# A nanobody interface with the protease inhibitor Inh

Target, protease inhibitor Inh from Rhodobacterales (possibly a single domain): MMRCLVACLICAATPLWAEEPLDGAAFEARVTGKTLTFQVQGQSYGAEQYLPGRRVIWAFDGGPCHAGHWFEPDPGRICFRYDHDPGDLQCWAFFDDGGQLRARFEGALPQDDLIEARRSPVPLACPGPDVGV

Starting nanobody: QVQLQESGGGLVQAGGSLRLSCAASGSISLLIRMGWYRQAPGKEREQVAGITLSGETNYADSVKGRFTISRDNDTVYLQMNSLKPEDTAVYYCAARRAFGSGGSGKYDYWGQGTQVTVSS

Folding the sequences together gives this model.
């Protein structure tokens, strides 16, 4: 019974849609070449540009850009390391929620998810803070 | 902007216990790590304990087995047992947001501190 035969009997709150996270290949295909903005609890949080070779650039709203990369040490576990803080590894699960990415910090609850608000092919704008002009 | 507010400090006799609390308020941020630091007069600020959003903990060697950090959403606690005069310090709450730079300090936000005084 692949799809919820049991769920039809108990329909009130089944976890049949317990989300399966994207693996690295699916994540890579979804994000590479795009800049995604993220929200937490409906408030804009920041944006990340995804580049070929699993490279990334992150910025908080109005803040400086920080380059890094991501990798998948285990299926569905997407970890980020940024050049400015190479000792701090941040690992996430990414879910496809109706065409919108939802990012969950490892071990966190769903209410703490970052939610994709916008996806664009336009590179993240980093003109001033990173160059120190 | 996130503000951190500590509470629960005070004067206690050696061997006693205190429980510190720190609540985050203000602008919404995803706080992936929270912790406690302390600074005694004439000494550098030192890490006491840290806890991640997933519940993983770390402690300074000087407090292992006596202090317990815990977390409930954006509130962090420090249970301090078997207190010693050497634990006398101002205790600071700290928090790190997801993707935060923290510079070299590892924490983006700091509280104003709460005094703990352990008399012998």
């Amino acid at each position: 019974m692949m799809r919820c035969l049991v769920a039809c009997l108990i329909c009130a709150a089944t976890p049949l849609w317990a989300e399966e996270p994207l693996d690295g290949a699916a994540f890579e295909a979804r994000v590479t070449g795009k800049t995604l903005t993220f929200q937490v609890q409906g408030q804009s949080y920041g944006a990340e540009q995804y580049l070929p070779g699993r490279r990334v650039i992150w910025a908080f709203d109005g803040g400086p850009c920080h380059a890094g990369h991501w990798f998948e040490p285990d299926p569905g576990r997407i970890c980020f390391r940024y050049d400015h803080d190479p000792g701090d590894l941040q690992c996430w699960a990414f879910f496809d929620d109706g065409g919108q990415l939802r990012a969950r910090f490892e071990g966190a609850l769903p209410q703490d998810d970052l939610i994709e608000a916008r996806r664009s092919p336009v590179p993240l704008a980093c003109p001033g803070p990173d160059v120190g002009v | 902007q996130v503000q951190l507010q500590e509470s629960g400090g005070g004067l206690v006799q050696a061997g006693g216990s205190l429980r510190l609390s720190c609540a985050a308020s203000g602008s919404i941020s995803l706080l992936i790590r929270m912790g406690w630091y302390r600074q005694a007069p004439g000494k550098e600020r030192e890490q006491v304990a840290g806890i991640t959003l997933s519940g993983e903990t770390n402690y300074a060697d000087s407090v292992k087995g006596r202090f317990t950090i815990s977390r409930d959403n954006d509130t962090v606690y420090l249970q301090m047992n078997s207190l010693k005069p050497e634990d006398t310090a101002v205790y600071y709450c700290a928090a790190r947001r997801a993707f935060g730079s923290g510079g070299s300090g590892k924490y983006d936000y700091w509280g104003q501190g709460t005094q703990v005084t352990v008399s012998s």

The site lay on target strands rich in aromatic residues (Y45, W58, F60, Y82, W92, F105), together with H66, H84, Q90 and the acidic D85, D88 and D112. All structures and binding effects described here were computed, not observed.

Numbering is sequential along each chain, rather than following an antibody scheme. Each candidate carried substitutions in the nanobody and was compared with the reference, the best design up to that point.

## The F105 patch and the F60 face

The first candidate changed I to L at position 28 and I to T at position 32 in CDR1, and L to P at position 53 in CDR2. On the target, I28 had touched V40 and Q41, I32 had touched Q90 and F105, and L53 had touched F105 and A108. It scored below the starting design. L28 made only glancing contacts, T32 and P53 kept just F105, and binder R33 lost its salt bridge to target D88. The thinner packing probably mattered, though no substitution was isolated.

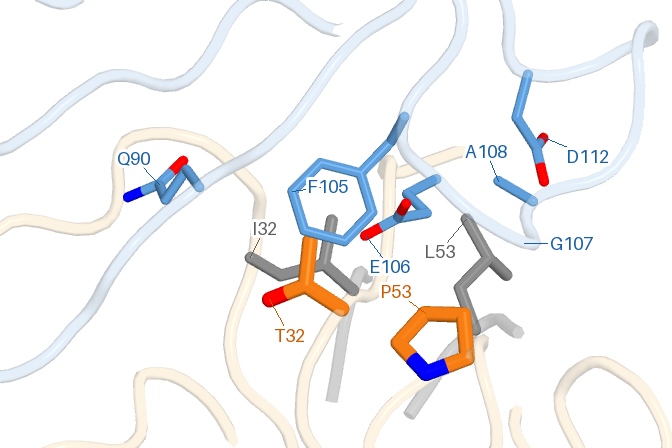
L to P at position 53 and I to T at position 32 near target Q90, F105 and A108, with old side chains gray, new ones orange and target residues blue. The close-ups each come from a single predicted structure, whose polar contacts are dashed; only those that persist from model to model count as bonds in the text.

G to S at position 103 altered a CDR3 residue that had grazed target D85. The prediction was essentially unchanged, and the reference stayed. Serine found no lasting partner, so there seemed little to gain or lose.

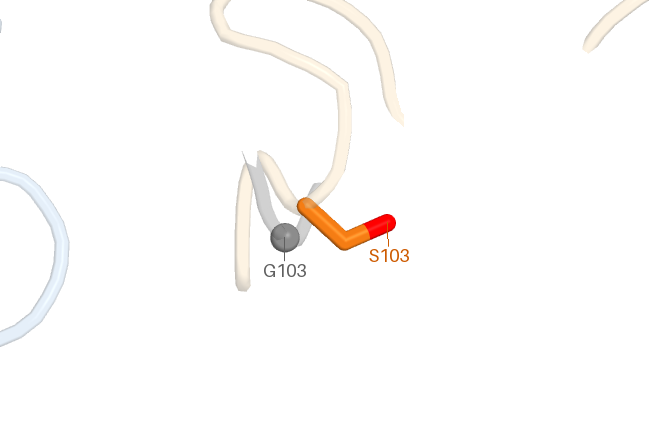
G to S at position 103, with no target residue close enough to draw.

L to I at position 53 was paired with R to F at position 97 in CDR3. The leucine had rested against target F105 and A108, the arginine against F60. This pair came out behind in the prediction and was dropped. Both new residues kept those partners, but binder I28 lost target Q41, and binder F99 traded F60 for F80. The rigid ring may have unsettled its neighbors.

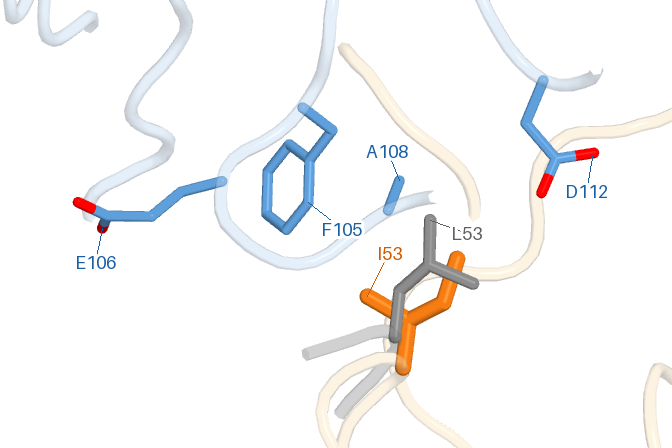
L to I at position 53 beside target F105 and A108.

L to I at position 53 was also combined with R to Q at position 97, at the same F105, A108 and F60 contacts. This was a better predicted binder and became the reference. Those contacts persisted, although binder F99 again left F60. Only position 97 differed from the previous candidate, so glutamine suited it better than phenylalanine, perhaps through flexibility. The isoleucine's share remained unknown.

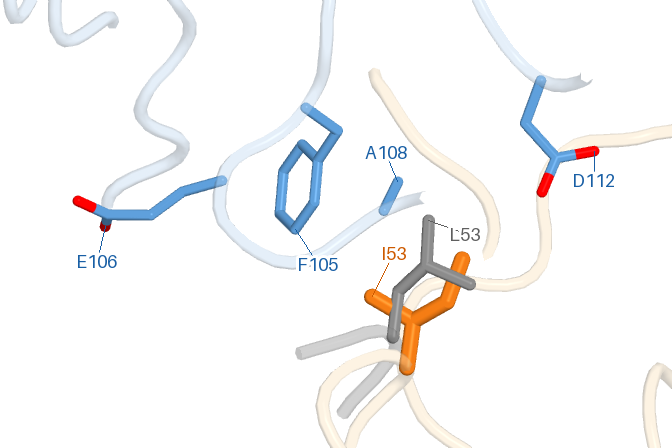
L to I at position 53, with target F105, E106, A108 and D112.

L to F at position 30 replaced a CDR1 side chain nestled among target Y45, W92 and D112. The candidate was far less likely to bind, by the model, and was set aside. No reliable binding arrangement emerged, suggesting that the space could not take a ring.

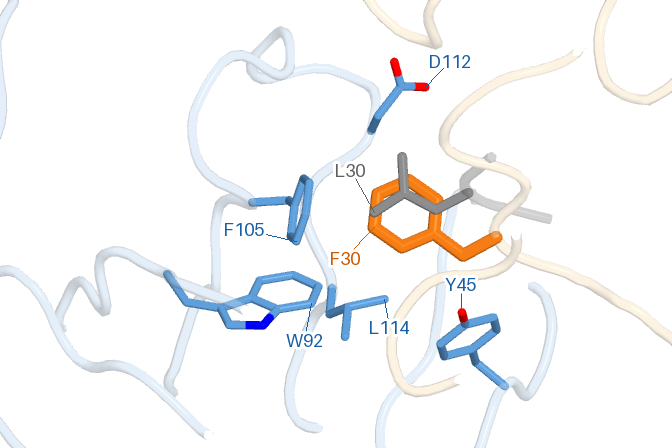
L to F at position 30 among target Y45, W92, F105, D112 and L114.

Q to L at position 97 changed the residue lying against target F60. It was predicted to be harmless, and the reference kept glutamine. Leucine preserved the contact and added a backbone hydrogen bond to target Q90, so a polar tip appeared unnecessary.

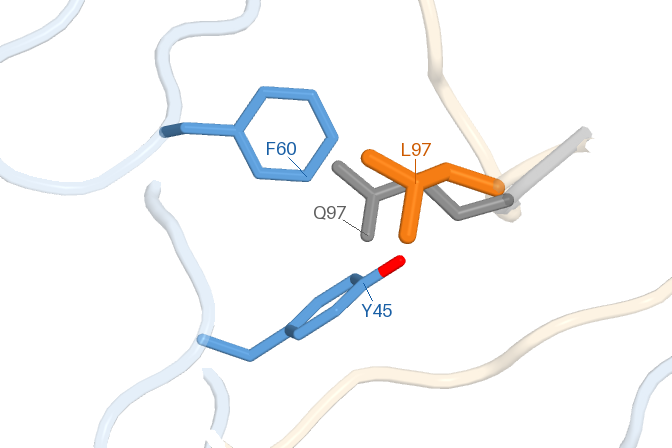
Q to L at position 97 near target Y45 and F60.

S to D at position 54 affected a CDR2 residue touching target G107. It scored below the reference and was not kept. The contact survived and did not explain the result, though repulsion from nearby target E106 was possible.

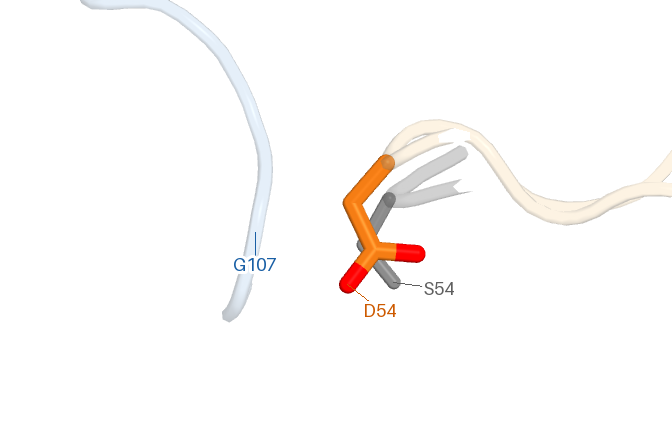
S to D at position 54 beside target G107.

## CDR3 across the aromatic strands

Three substitutions came together in CDR3: F to G at position 99, S to G at position 101 and G to Y at position 102. F99 had lain against target W58, F80, Y82, W92 and L114, with backbone hydrogen bonds to W58 and Q90. The S101 backbone had bonded to H84, and G102 had brushed H84 and D85. The candidate came out ahead in the prediction and became the reference.

G99 retained only the Q90 bond, while the G101 backbone bonded to target H66 and Y102 met F60. Binder L30 gained target F105, and Q97 gained Y45. The glycines may have let the loop settle differently, offsetting the lost aromatic packing, but credit belonged to the three jointly.

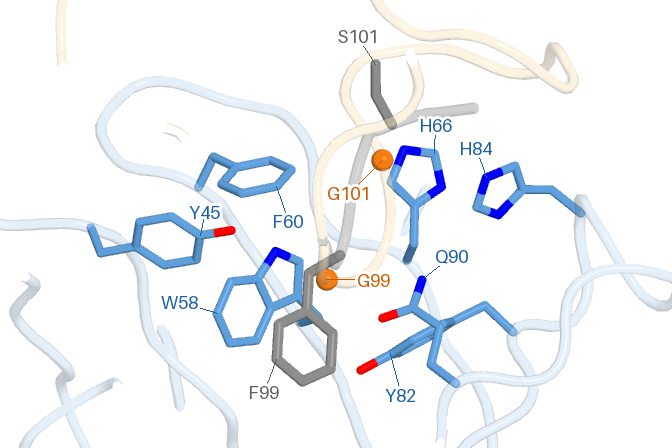
F to G at position 99 and S to G at position 101 near target W58, F60, H66, Y82, H84 and Q90.

Another candidate combined S to D at position 29, Q to L at position 97 and G to F at position 99. S29 had skimmed target Y45, Q97 had touched Y45 and F60, and the G99 backbone had bonded to Q90. It scored far below the reference, which stayed. F99 recovered its aromatic contacts and D29 pressed against Y45, while L97 lost Y45. Extensive packing thus did not guarantee a good prediction. The added negative charge or a mismatch between F99 and the altered loop could have been responsible.

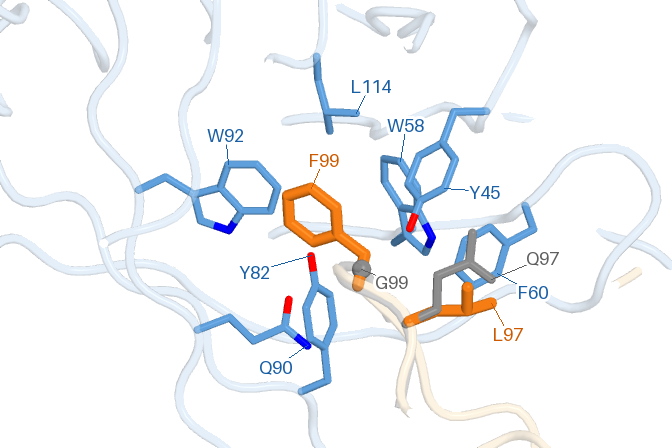
G to F at position 99 and Q to L at position 97 among target Y45, W58, F60, Y82 and W92.

I to F at position 28 accompanied G to S at position 103. I28 had contacted target V40 and Q41, and the G103 backbone had bonded to H66 and H84. The prediction stayed about level, and neither was adopted. F28 touched the target only lightly and S103 kept just the H84 bond, suggesting some tolerance at both positions.

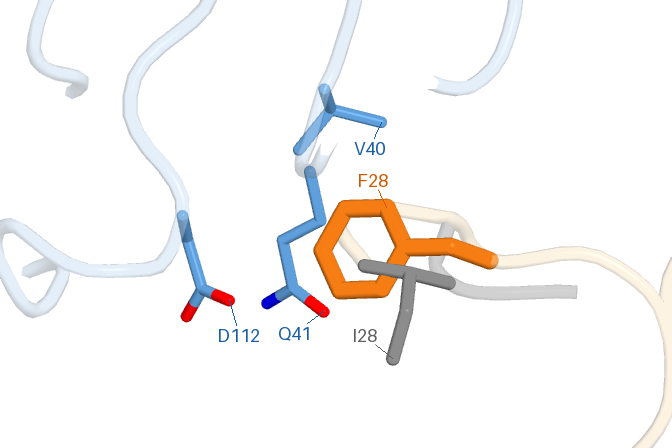
I to F at position 28 near target V40, Q41 and D112.

G to F at position 101 and S to H at position 104 replaced a glycine whose backbone bonded to target H66 and a serine at the fringe of H84. This was a much poorer predicted binder and was discarded. The model could not place it with confidence. Two added rings may have crowded the loop, and either could have been the cause.

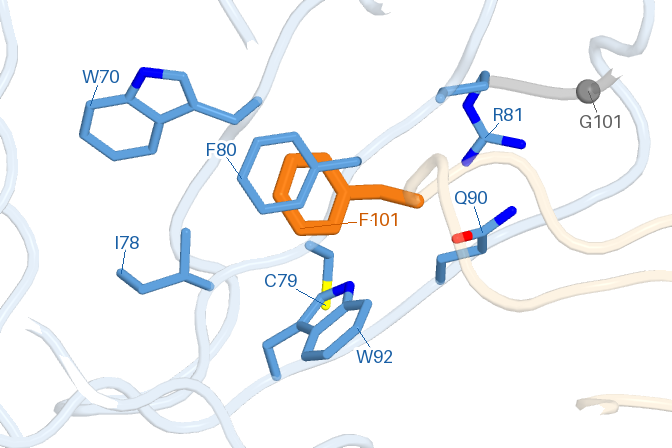
G to F at position 101, laid onto the reference pose, near target F80, R81, Q90 and W92.

## The acidic residues and the W92 surface

R to W at position 33 and R to I at position 96 changed two arginines that each formed salt bridges with target D85 and D88. The pair was predicted to be very harmful, so both arginines stayed. No dependable complex was found, plausibly because hydrophobic side chains left the carboxylates without partners.

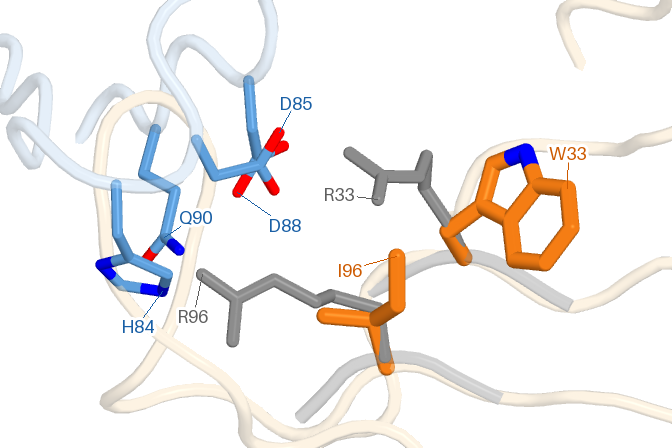
R to I at position 96 and R to W at position 33, laid onto the reference pose, near target D85 and D88.

L to T at position 30 was joined by A to P at position 98. L30 had contacted target W92, F105 and D112, while A98 had touched W92 and made a backbone hydrogen bond to Y45. The candidate was less likely to bind, by the model, and was not retained. P98 kept both contacts and added F105. T30 touched A108 and hydrogen-bonded to D112 but left the aromatic residues, and binder G101 lost target H66. The polar bond may have been poor compensation for leucine's packing, though proline could also have strained the loop.

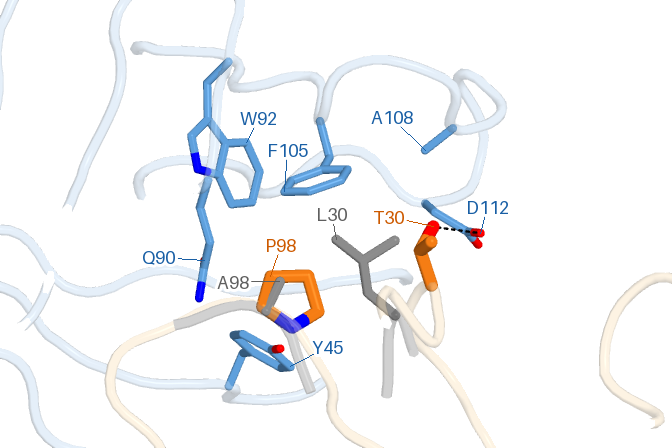
A to P at position 98 and L to T at position 30 near target Y45, W92, F105 and D112.

## Around H84 and F60

I to L at position 53, against target F105 and A108, came with G to R at position 100, whose backbone had bonded to H84. The candidate fell far behind in the prediction, leaving the reference in place. Its binding position could not be established. Since the starting design had accommodated L53, crowding by R100 was the likelier cause.

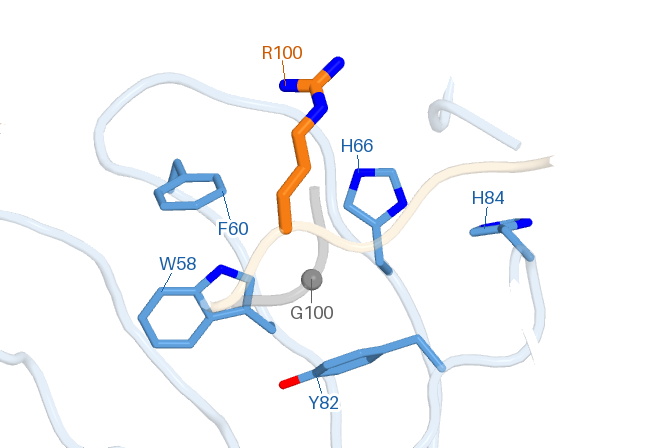
G to R at position 100 among target W58, F60, H66, Y82 and H84.

Y to K at position 102 exchanged the ring that lay against target F60. It was predicted to be helpful and entered the reference. Lysine kept that contact, while binder L30 moved from target F105 to L114. Its hydrocarbon stem may have served in place of the ring, with its charge suiting an acidic target, although no new salt bridge appeared.

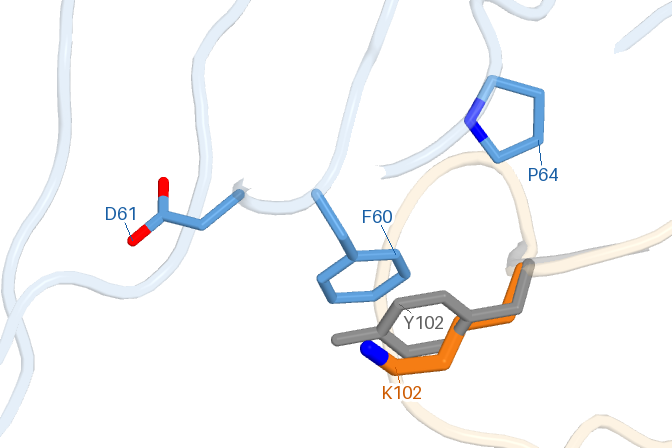
Y to K at position 102 near target F60, D61 and P64.

S to R at position 27 was combined with K to R at position 102. The CDR1 serine had hydrogen-bonded to target Q43, and the lysine had touched F60. The candidate scored above the reference and replaced it. R27 bonded to target Q41 instead, and R102 stayed on F60. Either the new bond or arginine's flat end group near the ring might have helped.

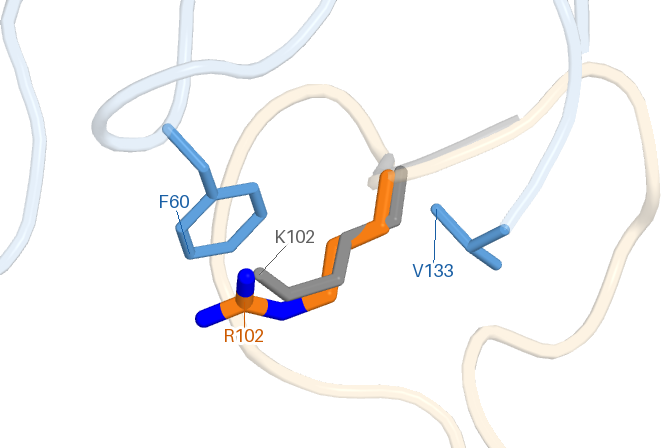
K to R at position 102 near target F60 and V133.

G to E at position 100 and R to Y at position 102 altered the backbone partner of target H84 and the side chain on F60. This was a far poorer predicted binder and was not adopted. The model gave no trustworthy placement. Tyrosine had been accommodated earlier, which cast suspicion on E100. With both arginine and glutamate appearing in such losses, size at position 100 seemed a likelier problem than the sign of the charge.

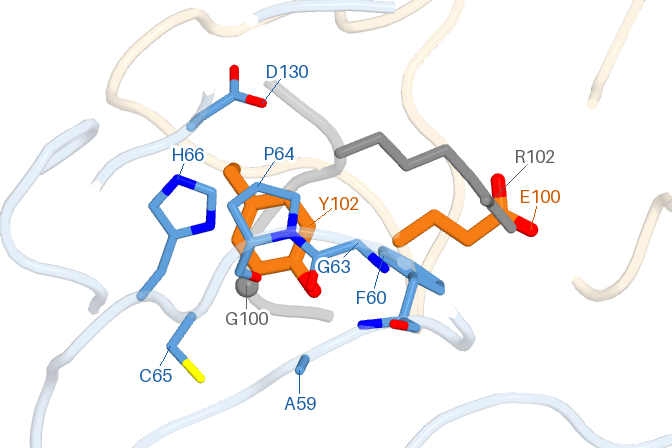
G to E at position 100 and R to Y at position 102, laid onto the reference pose, near target F60, P64 and H66.

## What the predictions favored

The best design carried R27, I53, Q97, G99, G101 and R102. It scored far above the starting nanobody, with a confidently modelled interface.

Its sequence: QVQLQESGGGLVQAGGSLRLSCAASGRISLLIRMGWYRQAPGKEREQVAGITISGETNYADSVKGRFTISRDNDTVYLQMNSLKPEDTAVYYCAARQAGGGRGSGKYDYWGQGTQVTVSS

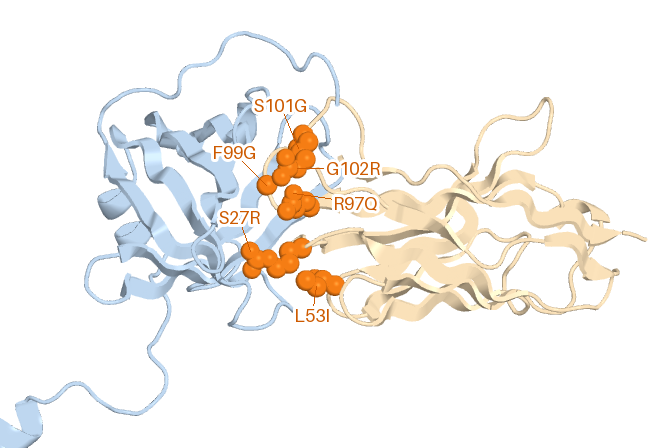
The final complex, with the target pale blue, the binder pale orange and side chains that differ from the start as orange spheres.

The predictions favored aliphatic side chains at binder positions 30, 32 and 53, covering the target surface around W92, F105 and A108, and arginines at 33 and 96 facing target D85 and D88. In CDR3, they favored glutamine or leucine at 97 and a long, basic residue at 102, both against target F60. Between these, small residues at 98 to 101 appeared to let the backbone reach target Y45, Q90 and H84. Arginine at 27, bonded to target Q41, was favored together with R102.

The predictions most directly disfavored phenylalanine at binder positions 30 and 97 and aspartate at 54. Evidence from combined substitutions also argued against bulk at 100 and 101, added acidic residues, and removing the arginines at 33 and 96.